# A minibinder against a Bacillota recombinase domain

A methionine on the target's last helix lay at the heart of the site, surrounded by nonpolar side chains from the binder. The target was a resolvase/invertase-type recombinase catalytic domain-containing protein from Bacillota. All structures and outcomes here were computed predictions, untested by experiment.

Target sequence: MAKTKILVLVKANPSPFAKEVLQYQEKLIRENIDLSKVTLCGTYRFIGKELNFNSFKESCIIQKIRARSIDQIMIISKNIISSDISVCNDFEYFCNHYGVDLIELSSLFQVMNEIIRILR

Starting binder, 89 residues: MTEEERFKKIEKKAVKNAEKVLKKYLPELKEAAKTGDPNDMFSLLYEVFVILDDDGFAEFYDNANLKQLVKFFKTALEFLEKEMKKEKQ

Modelled complex:
Amino acid sequence: MAKTKILVLVKANPSPFAKEVLQYQEKLIRENIDLSKVTLCGTYRFIGKELNFNSFKESCIIQKIRARSIDQIMIISKNIISSDISVCNDFEYFCNHYGVDLIELSSLFQVMNEIIRILR
Amino acid sequence: MTEEERFKKIEKKAVKNAEKVLKKYLPELKEAAKTGDPNDMFSLLYEVFVILDDDGFAEFYDNANLKQLVKFFKTALEFLEKEMKKEKQ
């Protein structure tokens, strides 16, 4: 049986602990991967406020999507793509057009969103 | 002592320390909440827990699976809910 090809994408905002935040996101994603069913095609790690899809590194992700060489991109939340929801939606639409599912591991970020809501 | 019992002690210590730091850093957490970005909120919570929780959060973090991490942050949410209700009374 052919294994699902996945790509892991993690992003942290700049901070003294950005690398630890990236490692934490990877830990959460890895704990949700069943290695008997998936092939991990790569992990892309970014530190920055916004992803820049015109940069060389981000363009490699776009090229993999266009090539139909992956089946899924796994992320903690769509918010790592952009703070602008329309940009996030455009990216997801682009992925889906090439048969790539954008998979959110939202359990932790659902809790973060609730914390945000009650603190506002 | 079994590994389950050891983990529960680590978890209990992390929760106890978390309640202390969440109360102390409530103003900063409120400021971080204004962005509406859950990545910013997670970054700040991680920073606060690591800085003020000597071995408790770090040991919990190293040994916890995803369900246990989500449970920990749900406990933090419950505590923050209580603190915010106190402010509104």

Binder helices 2 and 4 covered that methionine, target M112, while helix 1 met the target's C-terminus and helix 3 lay beside target Y24 and K27. Each candidate carried binder mutations made on the incumbent, the best design so far, and was compared with it.

## The helical contact face

The first candidate was K30W, at a helix 1 lysine that grazed target L119. For this variant, the predicted strength of binding shrank. No reliable pose emerged, and so faint an original contact did little to explain the loss, though the bulky indole may have fitted poorly.

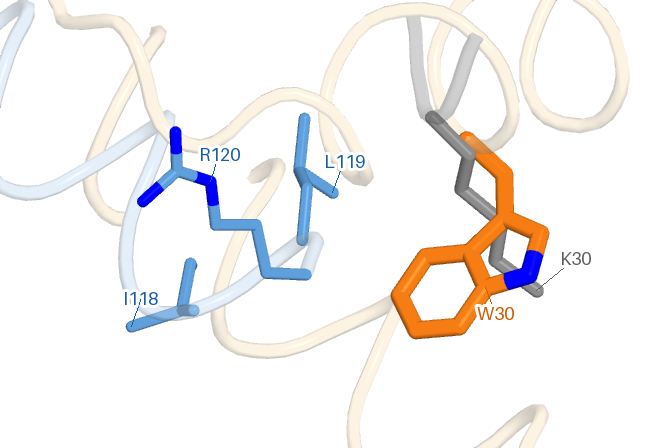
K30W overlaid on the incumbent's pose, with the old side chain gray, the new one orange, and target I118, L119 and R120 blue. Throughout, dashed lines are the polar contacts of just the one model drawn; the description keeps to bonds found in a majority of the models.

F42L+E81D changed a helix 2 phenylalanine nestled among target V21, Y24, L108 and M112, and a helix 4 glutamate resting on target I118. For this binder, the pair was predicted to hinder binding. The complex could not be placed with confidence. Leucine probably underfilled the ring's hydrophobic space, but the shorter acid could also have contributed.

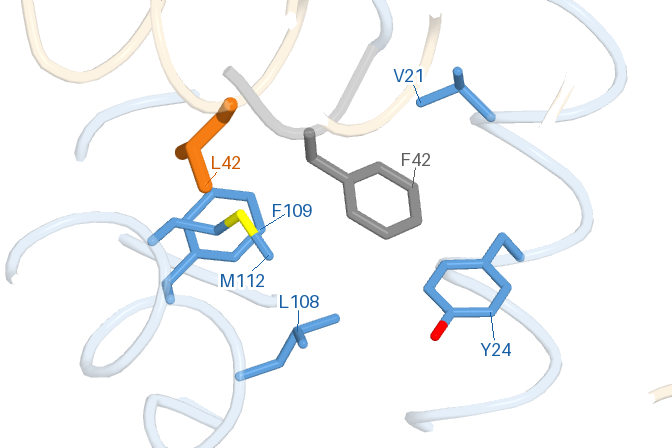
F42L overlaid on the incumbent's pose, among target V21, Y24, L108, F109 and M112.

N63D altered a helix 3 asparagine with no lasting target contact. With it in place, the binder was expected to hold the target about as before, and the starting design remained the incumbent. The aspartate only brushed target K27, and a few packing contacts came and went elsewhere. The position seemed too peripheral for the charge to matter.

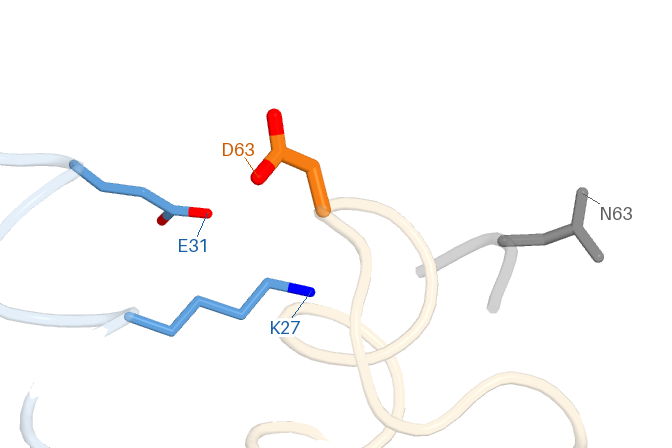
N63D near target K27 and E31, with the old binder overlaid on the new pose.

K30A+L45I trimmed the lysine near target L119 and replaced a helix 2 leucine lying against target M112. In this mutant, computed target binding was diminished. The pose became uncertain. Isoleucine branches closer to the backbone than leucine and may have sat awkwardly on the methionine, although neither mutation was tested alone.

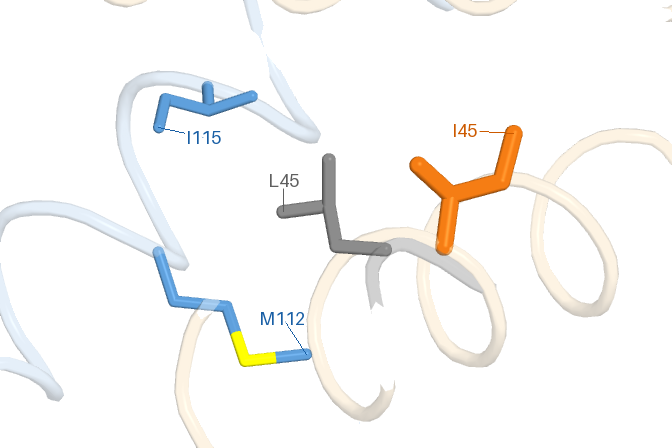
L45I beside target M112 and I115.

## The target's C-terminus and the flanks of the site

A33I+D40Y came next. Binder A33 touched target I116 and L119, with a backbone hydrogen bond to R120, while binder D40 made a hydrogen bond to target N13 and a salt bridge to K49. When modeled, the pair appeared to impair binding. No dependable arrangement was found. Crowding at the alanine's site and removal of the charge were both plausible causes.

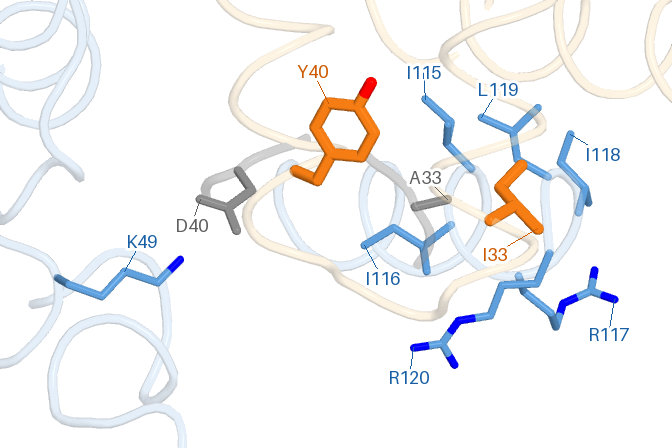
A33I+D40Y overlaid on the incumbent's pose, with target K49, I116, L119 and R120.

A33Q changed only that alanine, beside target I116 and L119. The variant gave a loss in predicted affinity. Its contacts could not be trusted, but the result suggested that helix 1 approached the target too closely here for a long, polar side chain.

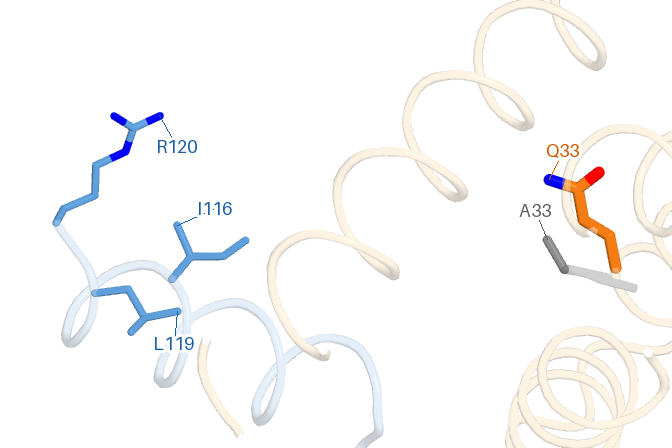
A33Q beside target I116, L119 and R120.

S43W+L66F replaced a helix 2 serine that skimmed target V21 and a helix 4 leucine that leaned on target L28. For this variant, modeled binding strength fell. The binder found no convincing position. Either aromatic ring might have been too large for its surroundings.

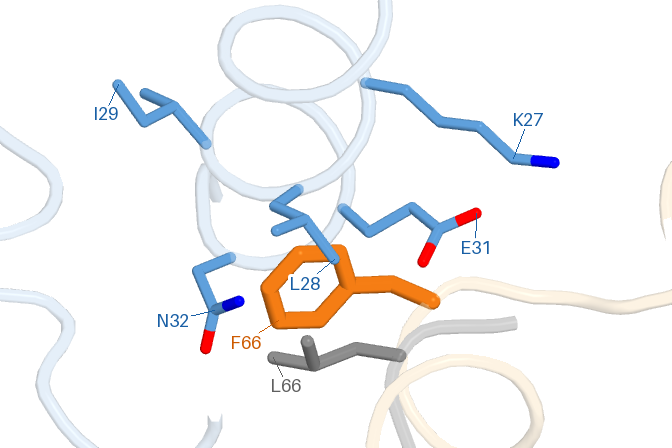
L66F overlaid on the incumbent's pose, near target K27, L28, E31 and N32.

A33E+L66M revisited the alanine against target I116 and L119 and the leucine against target L28. These mutations were predicted to hinder binding, so the starting design still stood. The pose was again unreliable. A carboxylate among nonpolar side chains was a likely liability, though the methionine's share was unknown.

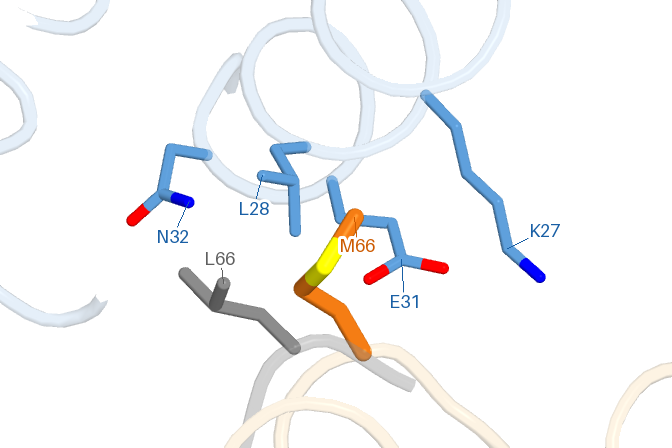
L66M overlaid on the incumbent's pose, near target K27, L28, E31 and N32.

## The loop before helix 2 and the face of helix 4

D37P+L77K changed a loop aspartate lightly touching target N13 and I116, and a helix 4 leucine lying across target E114, I115 and I118. Once both were made, the binder was predicted to bind more tightly, and this candidate became the incumbent. Binder K77 kept the leucine's partners and added a salt bridge to target E114, while binder P37 met target N79. Nearby, binder D40 gained a salt bridge to target K11. Lysine plausibly suited its site by laying its hydrocarbon stem on the isoleucines and its charged tip by the glutamate, but its effect was not isolated.

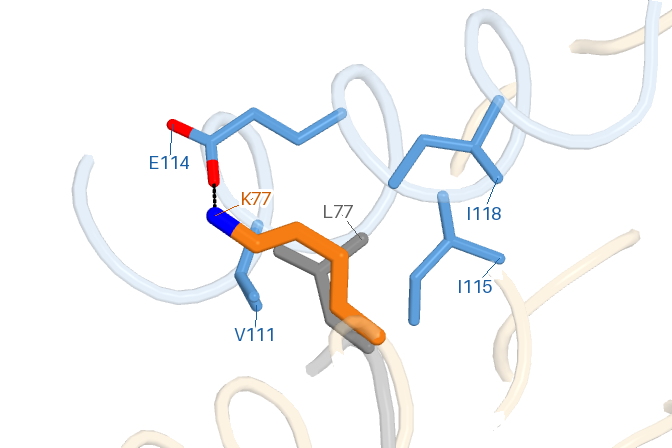
L77K with target V111, E114, I115 and I118.

A33V+V70S altered the alanine beside target I116 and L119 and a helix 4 valine touching target S107. In this mutant, predicted binding was greatly diminished. No credible complex resulted. Even valine may have been too bulky at binder position 33, and serine gave up nonpolar surface at position 70.

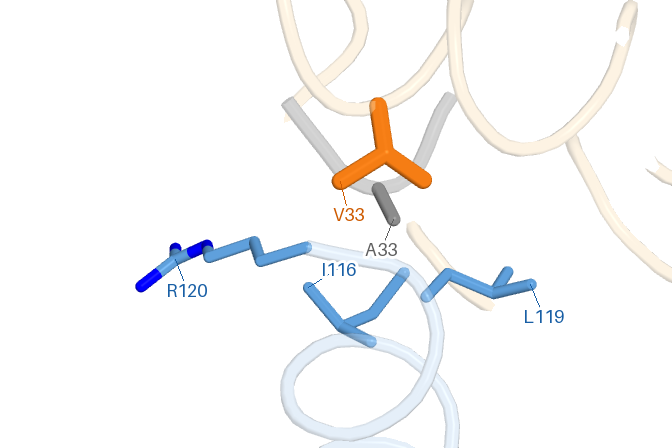
A33V beside target I116, L119 and R120.

P37D+S43D restored the loop aspartate in place of the proline on target N79, and replaced the serine, then loosely touching target K11, A12, V21 and Q25. As modeled, the pair appeared to enhance binding, and it was carried forward. Both aspartates made only glancing contacts, including with target N13. Binder P38 regained target I116, and binder N39 traded its earlier partners for target F109 and a hydrogen bond to the backbone of target N79. The benefit may thus have come from reseating the start of helix 2.

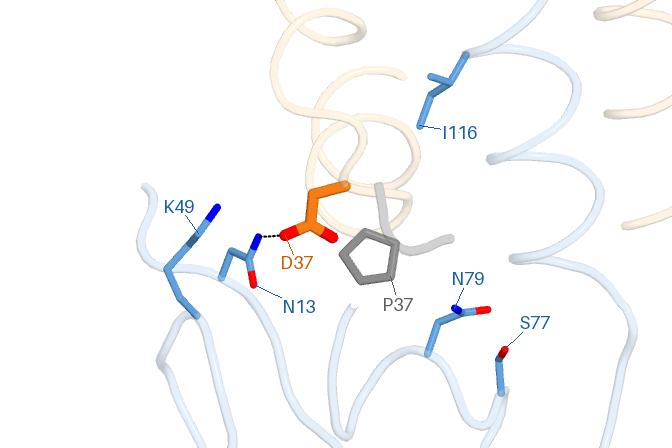
P37D with target N13, K49, S77, N79 and I116.

## Helix 3, the hydrophobic center and its rim

D62T changed a helix 3 aspartate whose backbone hydrogen-bonded to target K27. The variant brought a large loss in predicted affinity. That bond survived, but binder N39 lost target N79 and F109, and binder L66 lost target L28. The local contacts did not explain the drop. Losing a negative charge near the lysine, or placing a beta-branched residue in a helix, might have been responsible.

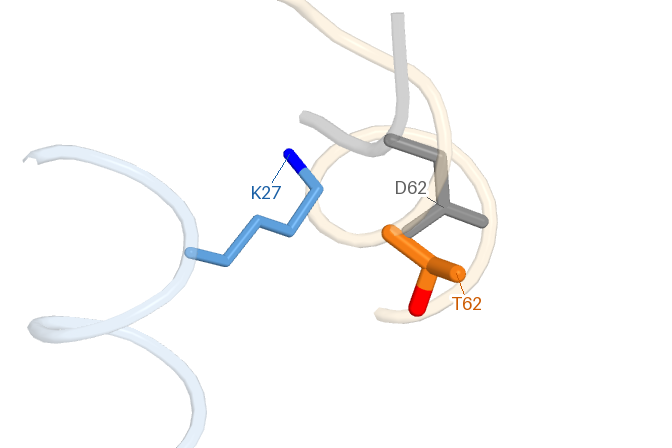
D62T beside target K27.

F73M+K77A replaced the helix 4 ring on target L108 and M112, and the lysine spanning target E114, I115 and I118. For this variant, computed binding strength shrank sharply. Binder M73 kept the ring's partners, but A77 reached only target I115 and made no salt bridge. Binder M41 also slipped off target M112. This fitted a useful role for the lysine, although exchanging a rigid ring for a flexible chain could have mattered too.

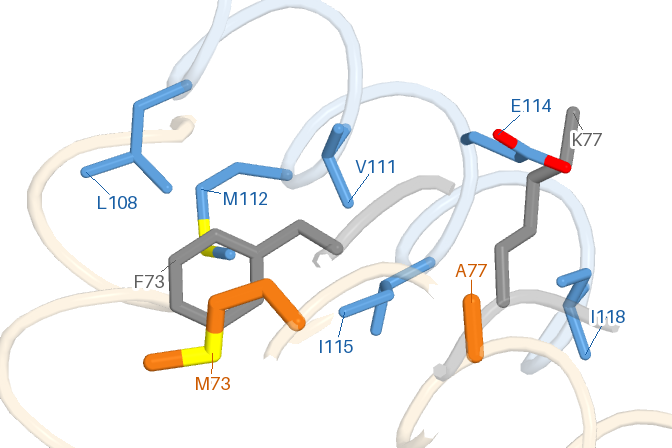
F73M+K77A with target L108, M112, E114, I115 and I118.

A33I+L66K changed the alanine by target I116 and L119 and the leucine that now sat among target L28, I76, L105 and S106. For this binder, the pair was predicted to hinder binding severely. No trustworthy pose remained. A charge in a largely nonpolar pocket may have compounded crowding at binder position 33.

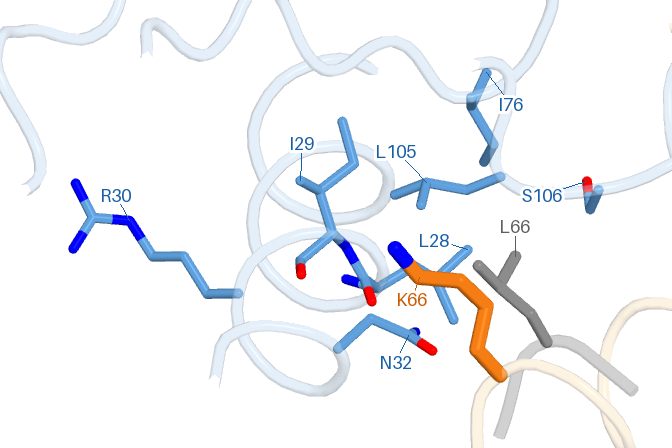
L66K overlaid on the incumbent's pose, with target L28, I76, L105 and S106.

K30L+Y61H replaced the lysine, by then resting on target L119, and a helix 3 tyrosine that lay against target Y24 and hydrogen-bonded to it through the backbone. The mutant showed much diminished binding in the prediction. Its placement was unresolved. The smaller, more polar histidine possibly covered target Y24 less well, but the leucine could not be cleared of blame.

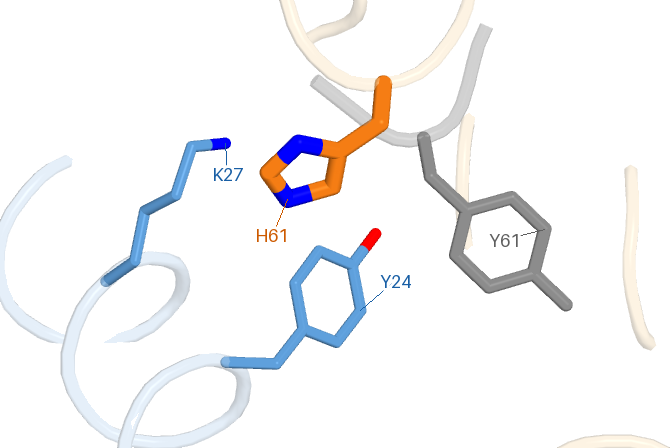
Y61H overlaid on the incumbent's pose, beside target Y24 and K27.

D43Q changed the helix 2 aspartate that just reached target N13 and V21. Modeled alone, it appeared to enhance binding, and the candidate became the incumbent. Binder Q43 settled against target A12, N13 and V21, with hydrogen bonds to the N13 backbone and to S15. Its longer reach and its amide, which can both donate and accept hydrogen bonds, probably suited this target loop.

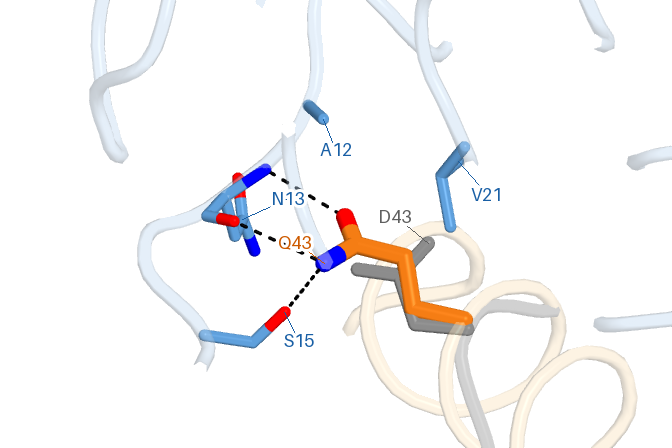
D43Q with target A12, N13, S15 and V21.

## The whole interface

The best design was this last incumbent. It differed from the start by S43Q+L77K and was predicted to bind far better, with a confidently modeled interface.

Final binder: MTEEERFKKIEKKAVKNAEKVLKKYLPELKEAAKTGDPNDMFQLLYEVFVILDDDGFAEFYDNANLKQLVKFFKTAKEFLEKEMKKEKQ

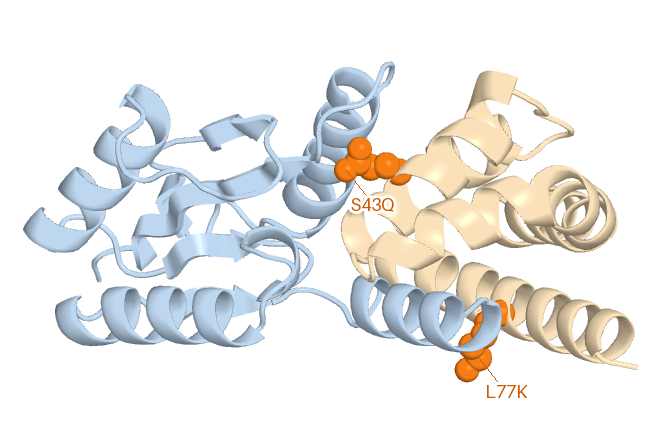
The final complex, with the target pale blue, the binder pale orange, and the side chains from S43Q+L77K as orange spheres.

The predictions favored a hydrophobic center with polar side chains reaching out at its edges. Binder M41, F42, L45 and F73 enclosed target M112, binder Y61 covered target Y24, and binder L66 rested on target L28. At the edges, they favored glutamine at binder position 43, bonding to the target loop, and lysine at 77, pairing with target E114. Only the glutamine's benefit was shown by a single mutation.

They also favored keeping a small alanine at binder position 33, aspartate at 62, and lysine over tryptophan at 30. On the weaker evidence of paired mutations, the changes to avoid were replacing the binder's rings at 42, 61 and 73 with smaller or more flexible groups, exchanging its leucines at 45 and 66, and removing its acid at 40.